# Designing a minibinder against a DGPF domain

The target is a DGPF domain superfamily protein from Alcanivoracaceae.

Target sequence: MKYLCLIYVNEDALERLPADERRALRDSARALRQQLRQHQRLHASGMVASTLTATTLRYRNERRQIEPGPATEGPVQLAGWLVLEAAHLDEALALAAHLPACRLGAVEVRPVTTAEETP

Starting binder: MDDEILAAAEKMIRWINKNRSRLHKKLRRGEDLDLYHIFKSDGREFAAQIYFKDGDLILLVAPAEDPDNWKVKVTIKFDEDGEISELDFKLN

Predicted structure:
């Protein structure tokens, strides 16, 4: 069963860390991805650039709105994603618990559906 | 056009100011910056390019349909506390 893990971080908090701590966190996250891949647990993963690069598009009353910045308010913002193989939610959470983002922000875990839904 | 482009630049300056702490930290660390945005101001869409040059933050604003032909350039300086201390506008 596939589970999407959405990685959220507080970008300001991450930038306040010393450079060596930031490197250690990046190295730890990379190592975890390699381990998940080796054990056939990682279907896909990606990182996204900082919210400084984000642009948000909306249509409201058929009017196009386009603004710099992320779609959601707040200090904790999307930084990456994983698609995990797990038998059930408890296993997916046990795997996700190793992500550094659990301490620096959050990891949101949801089952991937094959059903056709709204975009 | 001059009034519209200046209003668009002011909107982007407000966004830069909201993000000034992270932008200033990148500048002090000598990190590169190359941002590109499309945004709406007064019912019209504009393109913004934001980058560092010679210790300053540079904002270029153009109509979105002609993004490589900037109409205003804003040179933005930070003080040592990370506050915006100077704005210099150049129209093209």

All structures here are computed, so every effect on binding is a prediction rather than a measurement.

## The binder's first helix and first strand

Problem: With the starting binder as the baseline, what does D3E+L23F do?

Solution: The candidate comes out level in the prediction, and the baseline stays. Binder position 3 has no lasting target contact as either acid. At helix position 23, phenylalanine rests against target Leu52 as leucine did, with no evident benefit from the ring.

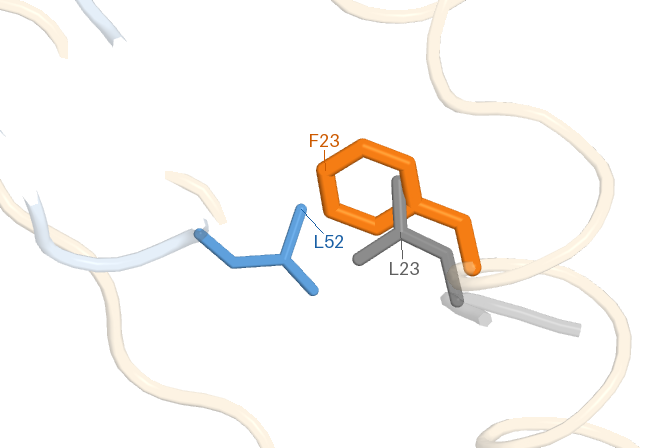
L23F beside target Leu52, with the old side chain gray, the new one orange and the target's residues blue. These views use one predicted model apiece and draw its polar contacts as dashes; only those that persist from model to model count as bonds in the text.

Problem: How does F39Y, in the binder's first strand, compare?

Solution: The prediction is about even. Either ring only grazes target Ile66 and Pro68, and the added hydroxyl finds no steady partner there.

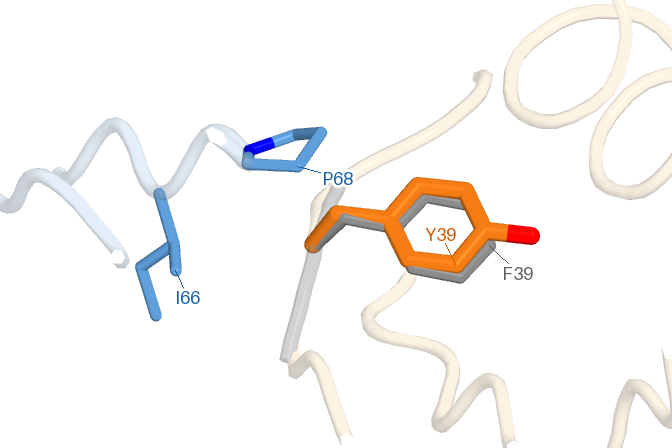
F39Y with target Ile66 and Pro68.

Problem: What follows from N19L in the helix?

Solution: This candidate comes out behind in the prediction. Binder Asn19 lies against target Leu52, so a hydrophobic replacement might seem suitable, but the leucine variant cannot be placed reliably on the target. That leaves no new contacts to explain the result.

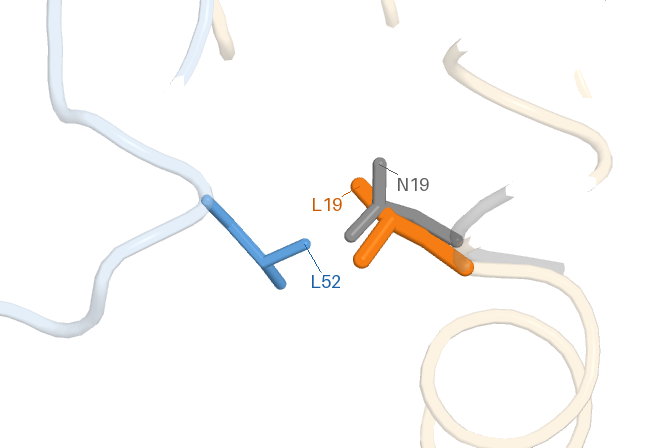
N19L with target Leu52.

Problem: Does S41V, in the first strand, matter?

Solution: It ties with the baseline. Valine generally suits strands, but neither residue keeps contact with the target here.

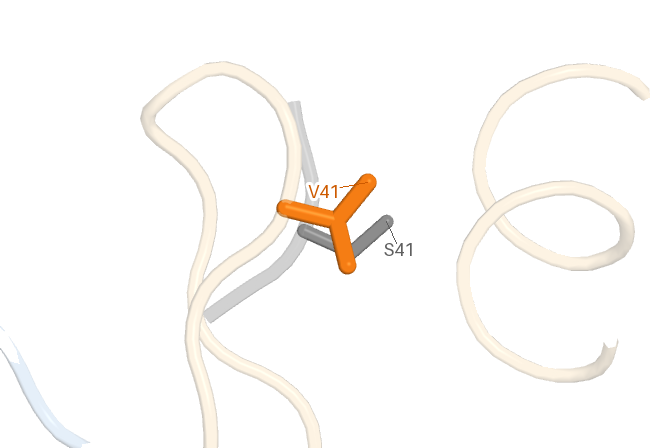
S41V, with no target residue near enough to draw.

## Along the helix and at strand position 39

Problem: K25R exchanges one positive helix residue for another; how does it fare?

Solution: It comes out far ahead in the prediction and becomes the baseline. Binder Lys25 only brushes target Glu15 and Arg16. Arg25 forms salt bridges with target Asp12 and Glu15 and packs against the latter, while binder Arg22 also gains a bridge to Glu15. Arginine's broad guanidinium group can engage neighboring acids together, which probably outweighs the nearby positive charge of target Arg16.

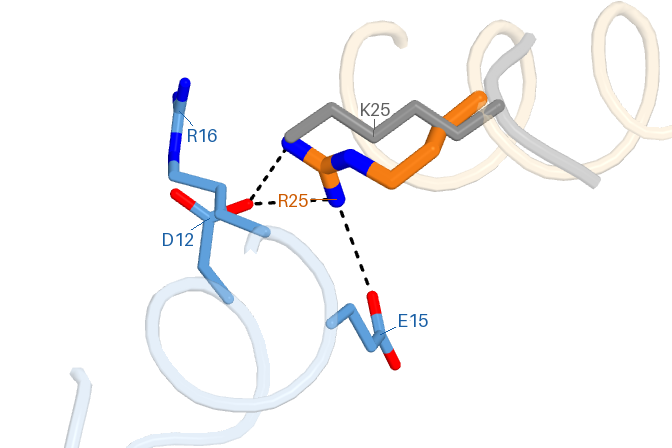
K25R with target Asp12, Glu15 and Arg16.

Problem: What about M12K, earlier in the helix?

Solution: The prediction puts it behind. Binder Met12 packs against target Pro68, which lysine hardly reaches. Binder Phe39 gains packing on that proline, but binder Lys18 loses its salt bridge to target Glu73, and binder Leu23 and His37 lose packing on target Leu52 and Thr53, respectively. A nonpolar side chain appears to suit the proline ring better than a charged one.

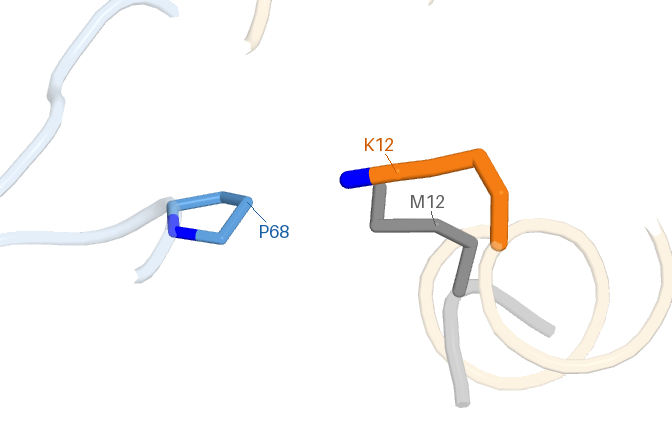
M12K with target Pro68.

Problem: Where does S21T+F39N land?

Solution: It comes out behind. Binder position 21 still skims target Asp12, and position 39 still skims target Ile66 and Pro68, so the contacts offer no explanation. Losing an aromatic ring, which tyrosine preserved, might unsettle the binder's fold, but neither replacement is tested alone.

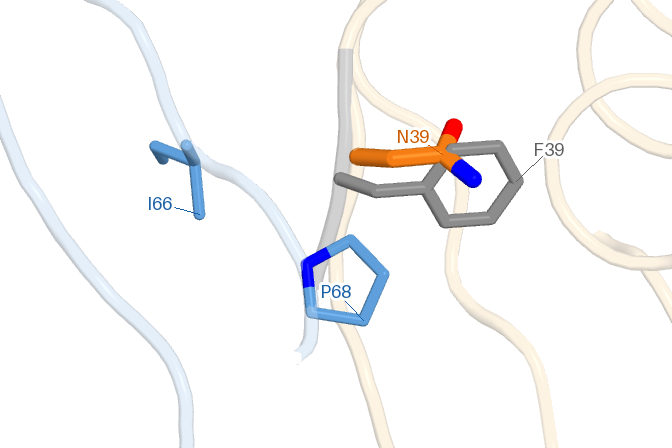
F39N with target Ile66 and Pro68.

Problem: How does R22K, which keeps the helix's charge, compare?

Solution: Lysine comes out behind in the prediction. Binder Arg22 packs against target Glu11 and Leu52, bridges to Glu11 and Glu15, and hydrogen-bonds to Thr51. Lys22 keeps that packing and bridges to target Glu11 and Asp12, but lacks the Thr51 bond. Binder Arg25 also loses its bridge to target Glu15, although binder Arg29 gains one. Charge alone seems insufficient to preserve this network.

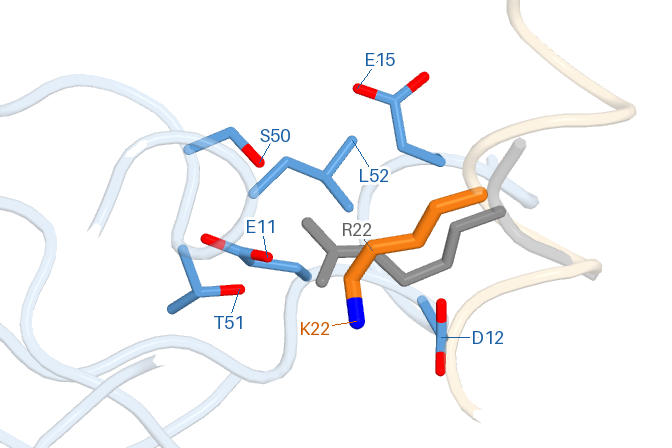
R22K with target Glu11, Asp12, Glu15, Ser50, Thr51 and Leu52.

Problem: What does L23M do next door?

Solution: It draws level. Methionine makes only glancing contact with target Leu52, where leucine packed, suggesting that this particular contact is dispensable.

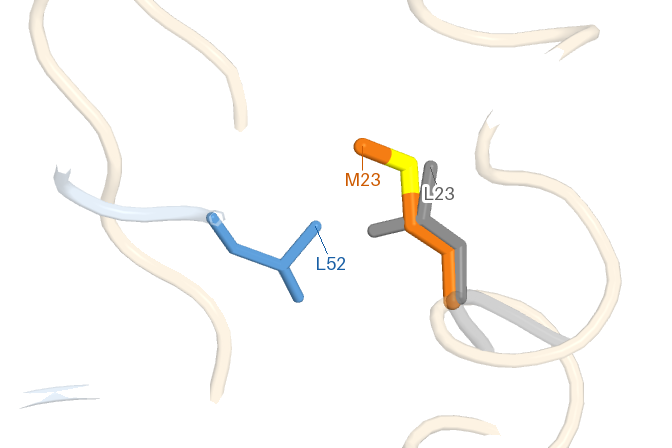
L23M with target Leu52.

Problem: What happens when R25E reverses a charge on the helix?

Solution: The candidate comes out far behind in the prediction. Binder Glu25 still touches target Glu15, but the salt bridges from this position to Asp12 and Glu15 disappear. Binder Arg22 also shifts a bridge from target Glu15 to Asp12. An acid facing these acids probably turns attraction into repulsion.

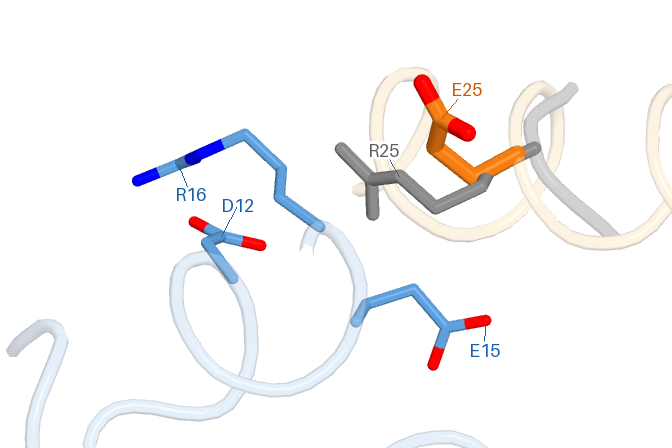
R25E with target Asp12, Glu15 and Arg16.

## The strand pairing and the helix end

Problem: What comes of removing a first-strand side chain with K40G?

Solution: Glycine comes out ahead in the prediction and is carried forward. Binder position 40 keeps its backbone hydrogen bond with target Ile66 but loses the bond to the backbone of target Arg64. Binder Trp15 gains a hydrogen bond to the backbone of target Pro68. Removing a long, positive side chain near target Arg64 may let the surfaces settle together differently.

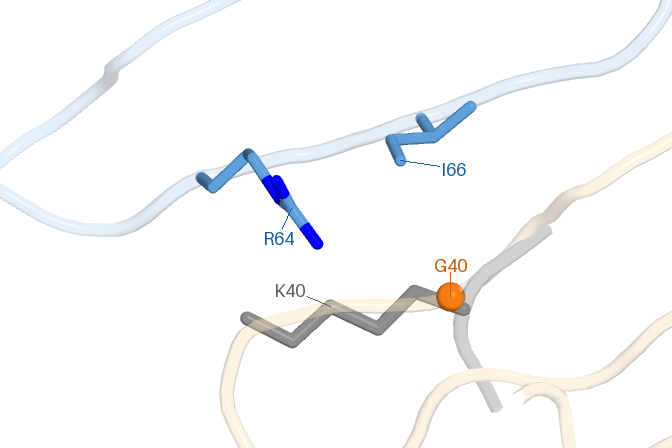
K40G with target Arg64 and Ile66.

Problem: How do the helix replacements N19E+R29P fare together?

Solution: They come out far behind. Binder Glu19 still lies against target Leu52, but Pro29 loses the hydrogen bond that Arg29 made to the backbone of target Glu15. Binder Trp15 loses its bond to target Pro68, while binder Arg22 gains one to target Ser50. Proline may distort the helix, and glutamate may be unwelcome near the target's acids; their effects cannot be separated here.

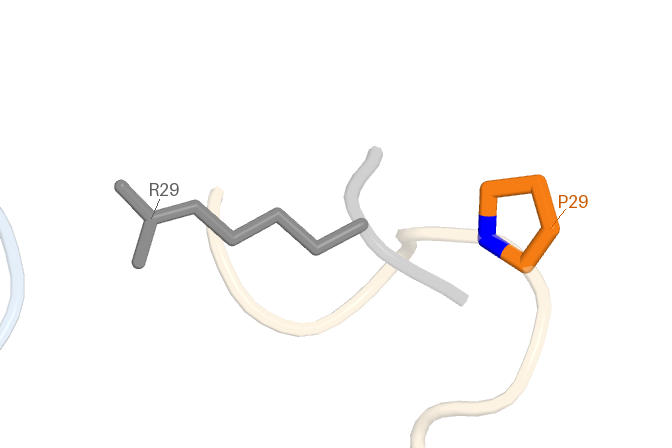
R29P, with the old binder laid onto the new pose and no target residue near enough to draw.

Problem: What is the effect of D42Y, in the loop after the first strand?

Solution: The prediction is essentially unchanged. Tyrosine gives up aspartate's packing against target Arg63 and Arg64 but retains the backbone pairing with Arg64. The aspartate side chain apparently contributes little.

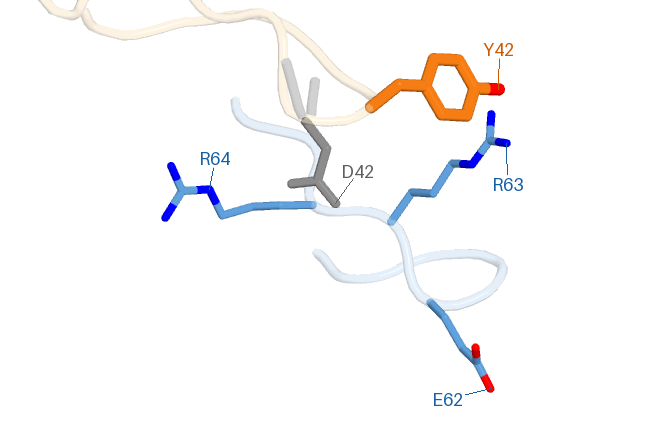
D42Y with target Glu62, Arg63 and Arg64.

Problem: Where does G40T+D42E stand?

Solution: This pair comes out ahead in the prediction and becomes the baseline. Binder Thr40 keeps the backbone pairing with target Ile66, adds hydrogen bonding to that backbone, and packs against target Gln65 and Ile66. Binder Glu42 loses the loop's contacts with target Arg63 and Arg64. Compact, strand-favoring threonine is a plausible contributor, but no candidate isolates it.

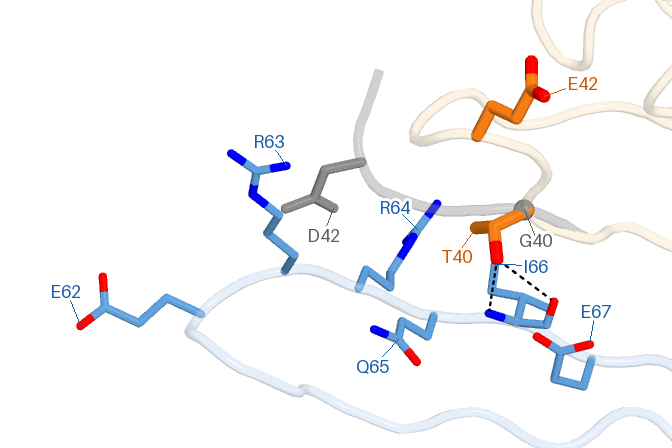
G40T+D42E with target residues Glu62 through Glu67.

## The middle of the helix and the third strand

Problem: What does another helix arginine, S21R, do?

Solution: It comes out even. Binder Ser21 brushes target Asp12, whereas Arg21 finds no lasting partner, and binder Leu35 loses its packing against target Thr53. Extra positive charge seems to offer little unless it reaches the acids.

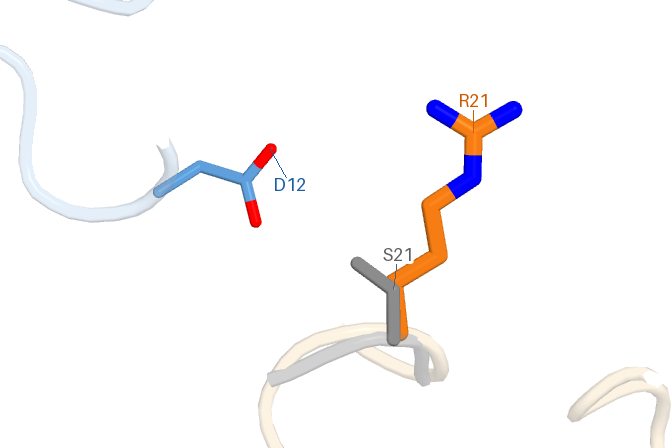
S21R with target Asp12.

Problem: How does L23I compare?

Solution: Neither design pulls ahead. Isoleucine only grazes target Leu52, and binder Lys26 stops packing there too, again suggesting tolerance around binder position 23.

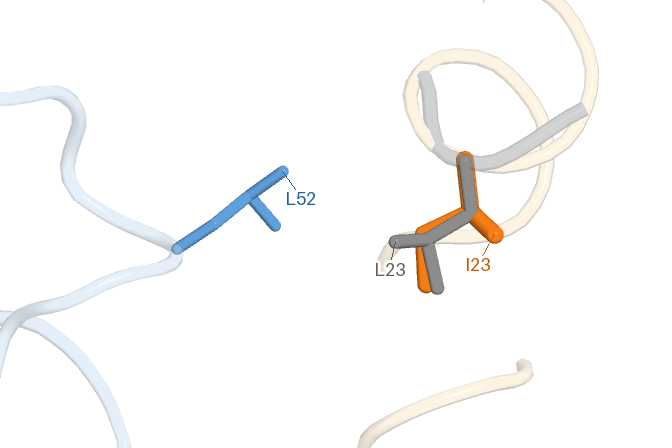
L23I with target Leu52.

Problem: What does D56N change in the binder's third strand?

Solution: The candidate comes out level in the prediction. Neither residue holds a target contact. Binder Thr40 loses its packing against target Gln65 and Ile66 without evident cost, which cautions against giving that packing much credit.

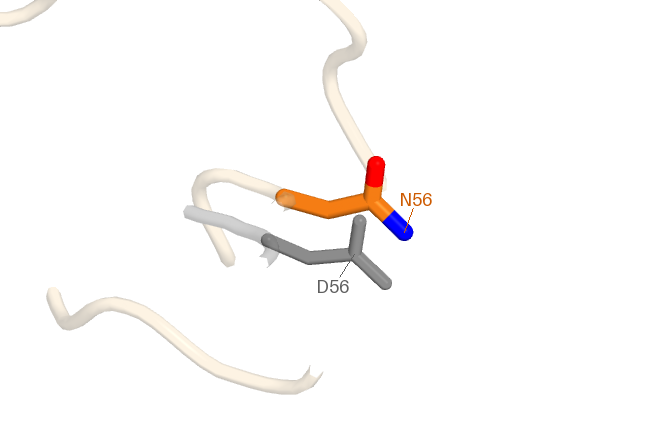
D56N, with no target residue near enough to draw.

## The interface as a whole

The best design carries K25R+K40T+D42E relative to the start. It comes out far ahead of the starting binder in the prediction, with a confidently modeled interface.

Final binder: MDDEILAAAEKMIRWINKNRSRLHRKLRRGEDLDLYHIFTSEGREFAAQIYFKDGDLILLVAPAEDPDNWKVKVTIKFDEDGEISELDFKLN

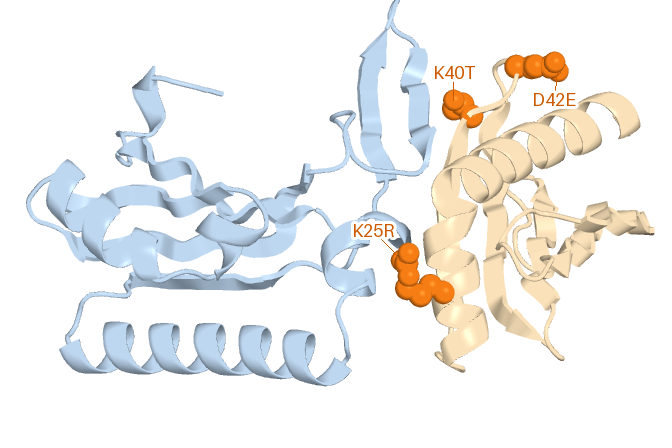
The final complex, with the target pale blue, the binder pale orange and side chains that differ from the start as orange spheres.

The predictions favor arginines at binder positions 22 and 25, facing the acidic patch of target Glu11, Asp12 and Glu15. Lysine does less well at either position. Around target Leu52 and Pro68, they favor keeping binder Asn19 and nonpolar Met12. Binder Trp15, Leu35 and His37 also cover this surface, though they are never varied, and position 23 accepts several hydrophobic side chains.

Along the strand, the favored designs pair their backbone with target Ile66 and have a small, uncharged residue at binder position 40: glycine or, better, threonine accompanied by Glu42. The predictions argue against an acid at binder position 25, lysine at 12 and leucine at 19. Proline at 29 with glutamate at 19, and threonine at 21 with asparagine at 39, are disfavored as pairs.